A tryptophan on a loop is the landmark of this site on a YdhG-like domain-containing protein from Bacillota. Facing it is a helical minibinder of 90 residues. Every structure and every verdict on binding here comes from a prediction of the interface, not from measurement.

Target: MTQTNPIDDYIKQQDPRHQANLNAVRGTIRRELPDATEKIAWAMPTWWDKRNIIHFAAAKKHIGIYPGPAAVAHFSGDLTKRGLKFSKGAIQIPYGDDLPLDLIAAIACWCREQ

Starting binder: SKYYKDKKVLYKVVKEKMKKVYKKYFVKKVKNPKNKEYAKDFYSILVSMLDKGEPVDDIIRMLRIGEHMAEAFGLDKAVKEIEEIIELAE

Predicted complex (target, then binder):
């Protein structure tokens, strides 16, 4: 029952101003990882298939993406070109009208294939 | 890490410092029962990874997750202390 999905419940508890952005990120990752289990781990939306593949989380001013350090390293050039803040294992996506959903999809796809 | 010659020494230091962070902030200041459970699970997994000698980049990933949990739970001082611990491992 996708409408009682724990990531849906998580998003409903976040700031209403950010829920559209969070749903867009969730939908994008779900499309790339249709076979993964959607759950909450460590207070974060998580995609799992034999291992934790990728997480995201709502912060006050950004969406955190946690794809692992190899993914951040692989995409570091693209992240820099888009002016996105990142560190080993973590990416910050500011809330806004023009989310980099194409990049988020590419990251999720890459994480799946590792 | 270039700061520690022996991975075992680094992980012992990380473990000791994260135990203090966990007890001082997550156990003591987190009131929501579900958030307490998330923090306990996170800490248990981190300790296990350190004890098993998992790759340092995977440890750093877990520390970044803990840093986010601290931020989400409003534990500003824990965020700063976890960042200092990450710097030791990098």
């Amino acid at each position: 029952m996708t409408q009682t999905n724990p990531i849906d419940d998580y998003i409903k508890q976040q700031d209403p101003r950010h829920q559209a952005n969070l749903n867009a990120v969730r939908g994008t990752i779900r499309r790339e990882l249709p076979d993964a289990t959607e759950k909450i781990a460590w207070a974060m939306p998580t995609w799992w298939d034999k291992r934790n593949i990728i997480h995201f989380a709502a912060a006050k001013k950004h969406i955190g993406i946690y794809p692992g350090p190899a993914a951040v390293a692989h995409f570091s050039g693209d992240l820099t070109k888009r002016g996105l803040k990142f560190s080993k294992g973590a990416i910050q996506i500011p809330y806004g009208d023009d989310l980099p959903l194409d990049l988020i999809a590419a990251i999720a796809c890459w994480c799946r294939e590792q | 890490s270039k700061y520690y010659k022996d991975k075992k020494v680094l992980y012992k230091v990380v473990k000791e410092k994260m135990k203090k962070v966990y007890k001082k902030y997550f156990v003591k200041k987190v009131k929501n029962p579900k958030n307490k459970e998330y923090a306990k699970d996170f800490y248990s997994i981190l300790v296990s990874m350190l004890d098993k000698g998992e790759p340092v980049d995977d440890i750093i990933r877990m520390l970044r997750i803990g840093e986010h949990m601290a931020e989400a739970f409003g534990l500003d001082k824990a965020v700063k202390e976890i960042e200092e611990i990450i710097e030791l491992a990098e």

Each trial edits the parent, meaning the best binder so far.

Problem: The binder's Arg61 rests on target Gly68 and Pro69, its Met69 on Trp42 and its Glu90 on Lys88. What does R61E/M69Q/E90D do?

Solution: Predicted affinity is lower, and the parent stays. The variant cannot be placed reliably, so contacts cannot say which edit is responsible.

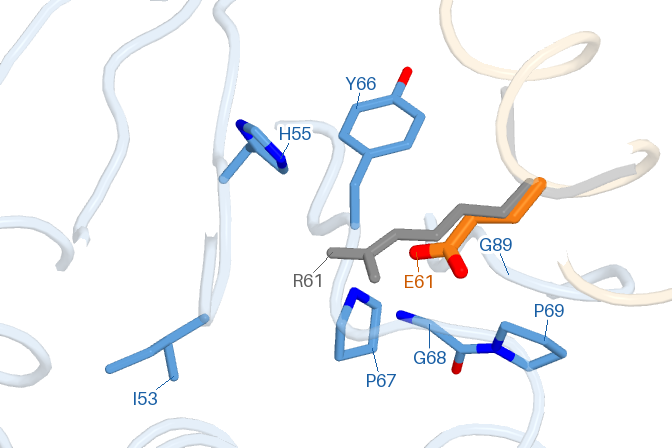
R61E, laid onto the parent's pose near target Gly68 and Pro69, with the old side chain gray, the new one orange and target residues blue. These views use one predicted model apiece and draw its polar contacts as dashes; the text counts only contacts that most of the models share.

Problem: Binder Ile65, on helix 3, lies against target Trp42 and Met44. How does I65V fare?

Solution: The variant is predicted to bind far more weakly and is dropped. No dependable pose emerges, but valine probably gives up hydrophobic reach while offering nothing in exchange.

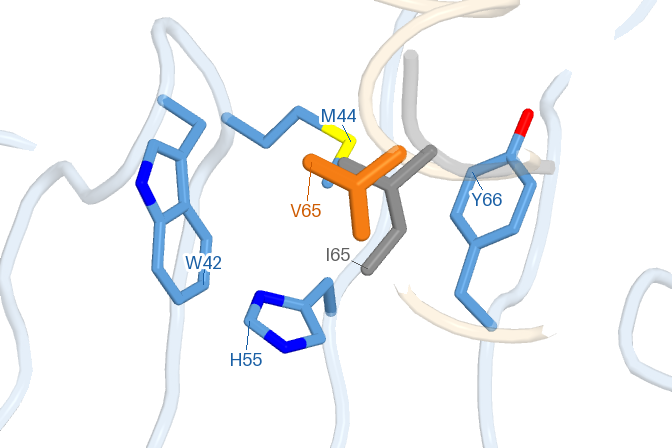
I65V beside target Trp42 and Met44.

Problem: Binder Arg64 hydrogen-bonds to target Ser87, while Ile65 meets target Trp42 and Met44. What follows from R64E/I65D?

Solution: Predicted affinity is higher, and this becomes the parent. The pose shifts: Asp65 hydrogen-bonds to Trp42, Glu64 has no steady partner, and binder Glu71 gains hydrogen bonds to target His62 and Tyr66. These polar links may explain the gain, though neither edit is isolated.

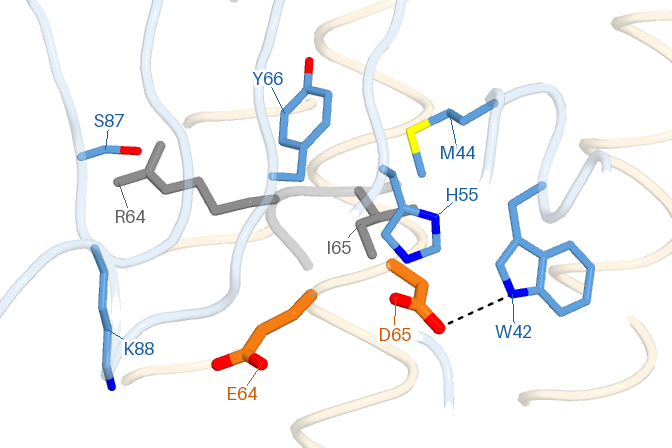
R64E/I65D with target Trp42, Met44 and Ser87.

Problem: Binder Glu90, the last residue, now forms a salt bridge with target Lys88. What about E90K?

Solution: The edit is rejected, with much lower predicted affinity. Lys90 puts a positive charge near Lys88, probably turning attraction into repulsion, and binder Glu71 loses its bond to target His62.

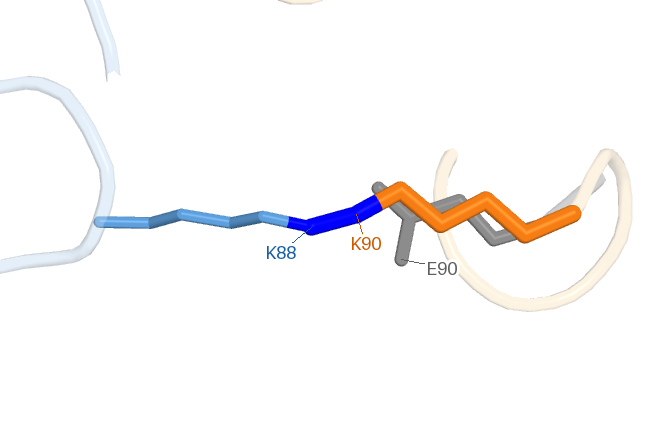
E90K next to target Lys88.

Problem: Binder Glu16 has no steady target contact, Ile45 leans on target Trp42, and Asp65 hydrogen-bonds to that ring. What comes of E16K/I45E/D65I?

Solution: This design is predicted to bind far more tightly, and all three edits carry forward. Lys16 stays out of steady contact, Glu45 still meets Trp42, and Ile65 nestles among target Trp42, Met44 and Tyr66. In a shifted pose, binder Glu71 loses its hydrogen bonds to the target, while Asp57 gains a salt bridge to target Lys88. Filling the hydrophobic patch plausibly helps, but the credit cannot be divided.

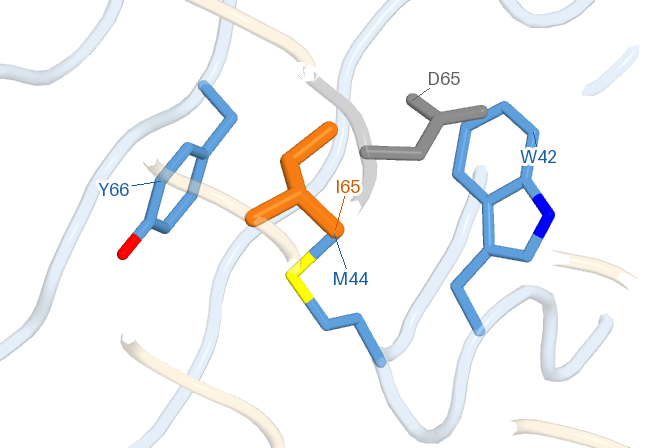
D65I among target Trp42, Met44 and Tyr66.

Problem: Binder Met62 also lies against target Trp42. What is the effect of M62V?

Solution: Predicted affinity is far lower, so methionine stays. Val62 still touches Trp42, but binder Arg61 loses target Gly89. A short, branched side chain probably follows the indole ring less well than flexible methionine, and it suits a helix less.

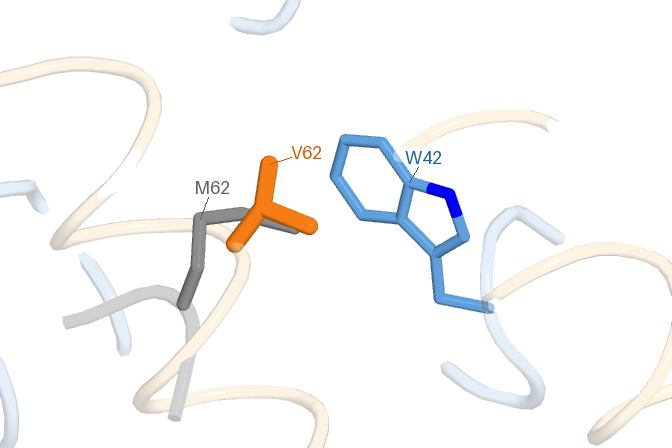
M62V beside target Trp42.

Problem: Binder Asp57 contacts target Pro69 and Lys88, Ile60 touches Lys88, and Glu64 now hydrogen-bonds to target Ser87 and the Gly89 backbone. How does D57A/I60Y/E64L compare?

Solution: It is predicted to bind much more weakly and is set aside. The binder's Ala57 has no steady contact, Tyr60 meets Pro69, and Leu64 rests on Lys88 and Gly89. The pose moves, rearranging the contacts around target Trp42. Losing the salt bridge and hydrogen bonds together is a likely cause.

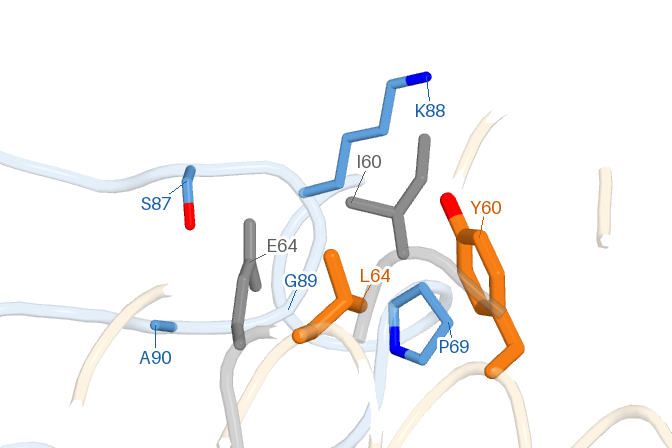
I60Y/E64L near target Pro69, Ser87, Lys88 and Gly89.

Problem: Binder Tyr38, on helix 2, covers target Ile40, Trp42 and Ala43, while Glu90 now only grazes target Lys88. What does Y38I/E90D bring?

Solution: Predicted affinity is much lower, and the parent stands. Asp90 makes a salt bridge with Lys88, but Ile38 misses Ile40 and binder Phe73 leaves Ala43. The lost aromatic coverage may outweigh the new charge pair.

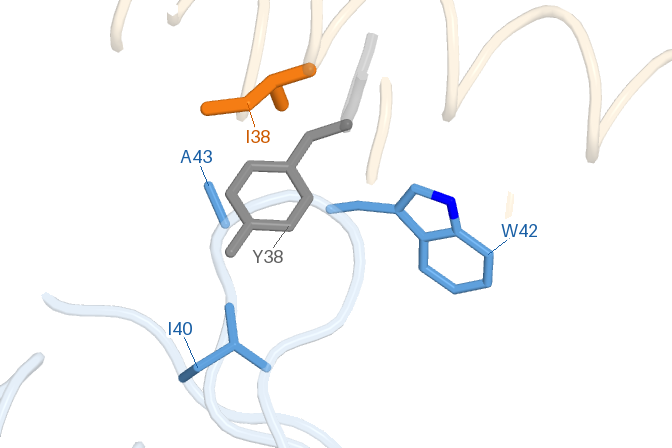
Y38I with target Ile40, Trp42 and Ala43.

Problem: Binder Phe42 sits against target Trp42, and Asp58 brushes target Pro69. What happens with F42Y/D58A?

Solution: Predicted affinity is about the same, and the parent is kept. Tyr42 and Ala58 repeat the old contacts, suggesting that neither the added hydroxyl nor the lost carboxylate matters much.

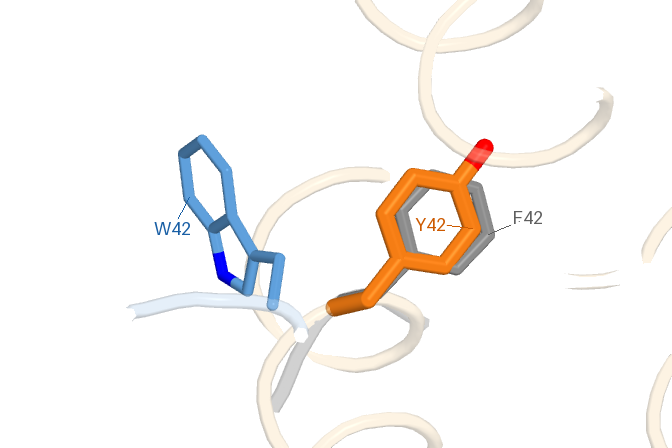
Binder edit F42Y beside target Trp42.

Problem: Binder Asp57 touches target Pro69 and pairs with Lys88, while Met62 flanks target Trp42. Where does D57Q/M62Y lead?

Solution: The variant is predicted to bind far more weakly and is discarded. Its placement is uncertain, so a lost salt bridge and crowding by tyrosine are only possibilities.

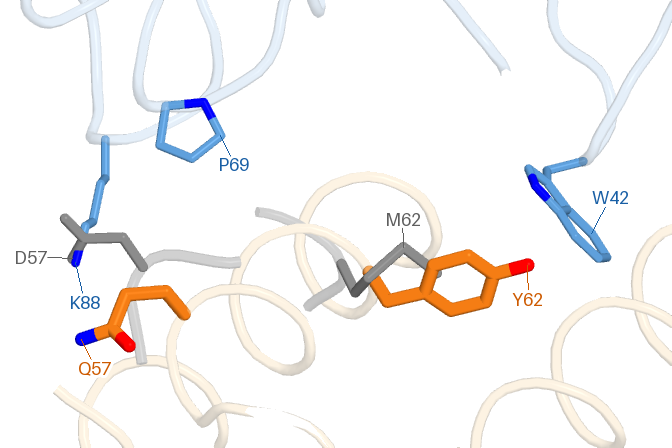
D57Q/M62Y with target Trp42, Pro69 and Lys88.

Problem: Binder Tyr38 spans target Ile40, Trp42 and Ala43, and Ile65 meets target Trp42, Met44 and Tyr66. What of Y38W/I65L?

Solution: Neither edit is kept, as predicted affinity is far lower. Both new residues retain the old partners, and Leu65 also reaches target His55, which loses its hydrogen bond with binder Arg61. That arginine and binder Asp41 gain other hydrogen bonds, so the contacts do not readily explain the drop.

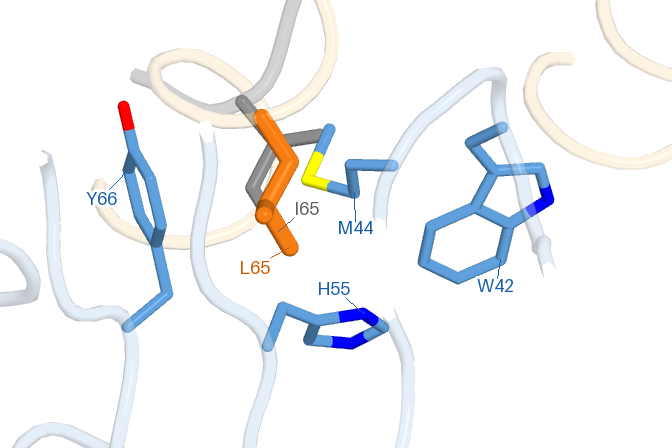
I65L among target Trp42, Met44, His55 and Tyr66.

Problem: Binder Arg61 hydrogen-bonds to target His55 and lies across Gly68, Pro69 and Gly89. How does R61A turn out?

Solution: It is predicted to bind more tightly and becomes the parent. Ala61 touches only Pro69, but binder Glu64 gains a hydrogen bond to the target's Lys88 backbone, and binder His68 meets target Tyr66. Removing the long side chain probably lets its neighbours settle closer.

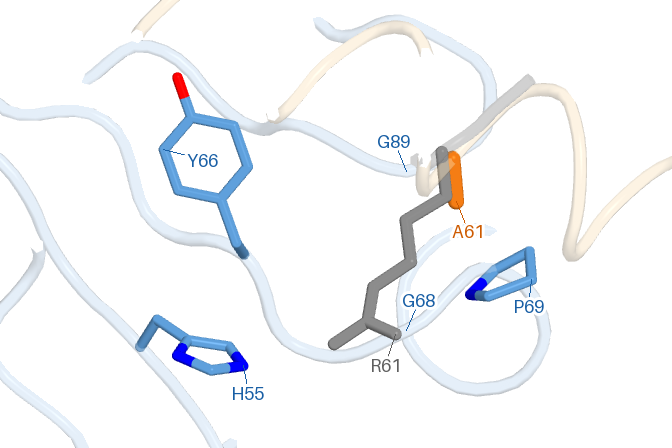
R61A near target His55, Gly68, Pro69 and Gly89.

Problem: Binder Glu45 and Met69 border target Trp42, and Asp58 skims target Pro69. What results from E45H/D58E/M69L?

Solution: Predicted affinity hardly changes, leaving the parent in place. His45 keeps Trp42, Glu58 rests more fully on Pro69, and Leu69 just grazes target Trp42 and Ala43. Small gains and losses may cancel.

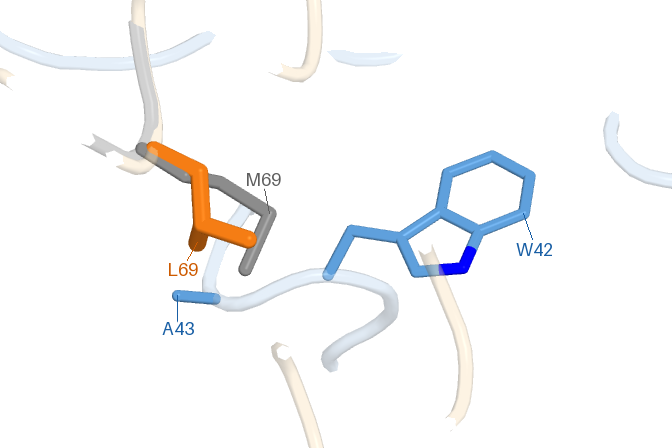
M69L beside target Trp42 and Ala43.

Problem: Binder Asp57 lies against target Pro69 and Lys88, forming a salt bridge with the lysine. What does D57L do alone?

Solution: Predicted affinity is essentially level, and aspartate stays. Leu57 touches both residues, so hydrophobic contact may make up for the missing charge pair.

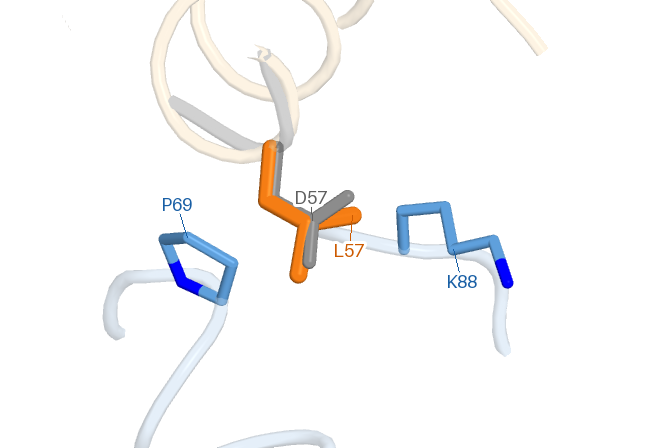
D57L with target Pro69 and Lys88.

Problem: Binder Ala61 touches target Pro69, and Glu64 hydrogen-bonds to target Ser87 and the backbone of Lys88, Gly89 and Ala90. How does A61I/E64N fare?

Solution: The pair is rejected, with far lower predicted affinity. Ile61 adds contact with target Gly68 and Gly89, Asn64 bonds only to Ser87, and binder Tyr38 and Phe42 leave target Trp42. The shorter amide may miss the backbone, the isoleucine may prop the interface open, or both.

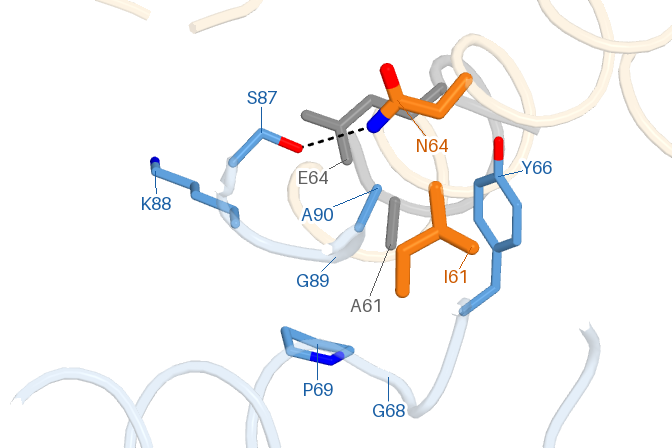
A61I/E64N near target Pro69, Ser87, Lys88, Gly89 and Ala90.

Problem: Binder Ile60 leans on target Lys88, and Ile65 on target Trp42, Met44 and Tyr66. What follows from I60W/I65G?

Solution: This variant is predicted to bind much more weakly and is dropped. Trp60 keeps Lys88, but Gly65 scarcely reaches its partners, and binder Tyr38 loses Trp42. Glycine probably leaves a cavity and loosens the helix, though the added tryptophan may contribute.

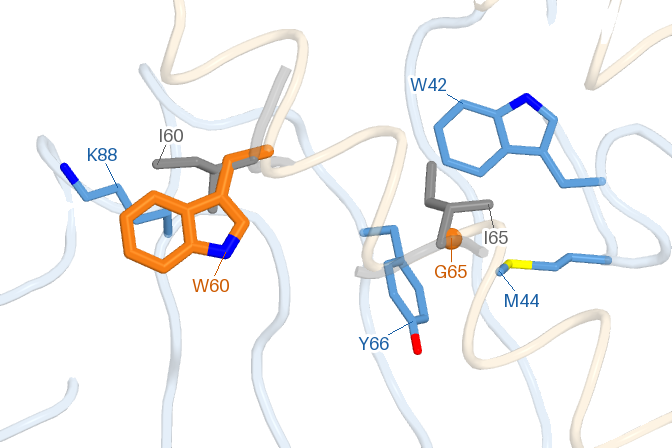
I60W/I65G with target Trp42, Met44, Tyr66 and Lys88.

The best design overall comes from the R61A trial. It differs from the start by E16K/I45E/R61A/R64E and is predicted to bind far more tightly.

Final binder: SKYYKDKKVLYKVVKKKMKKVYKKYFVKKVKNPKNKEYAKDFYSELVSMLDKGEPVDDIIAMLEIGEHMAEAFGLDKAVKEIEEIIELAE

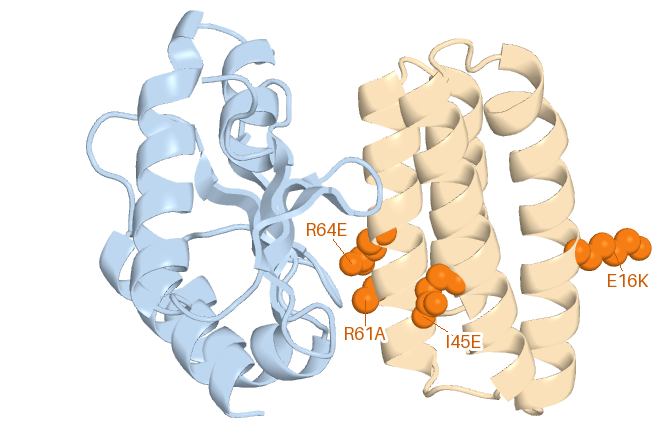
The final complex, target pale blue and binder pale orange, with side chains that differ from the start as orange spheres.

The predictions favor a binder that surrounds target Trp42 and its neighbours with aromatic and hydrophobic side chains: Tyr38, phenylalanine or tyrosine at 42, Met62 and Ile65, supported by His68, Met69 and Phe73. They also favor Glu64 reaching the target loop from Ser87 to Ala90, with a small alanine at 61 and Ile60 against target Lys88. Binder position 57 accepts aspartate or leucine, and 45 and 58 appear tolerant.

Single edits argue against valine at 62 or 65, and against a positive charge at 90 near target Lys88. Combined edits caution, less specifically, against replacing Tyr38 or Glu64, enlarging Ile60, or putting leucine or glycine at 65.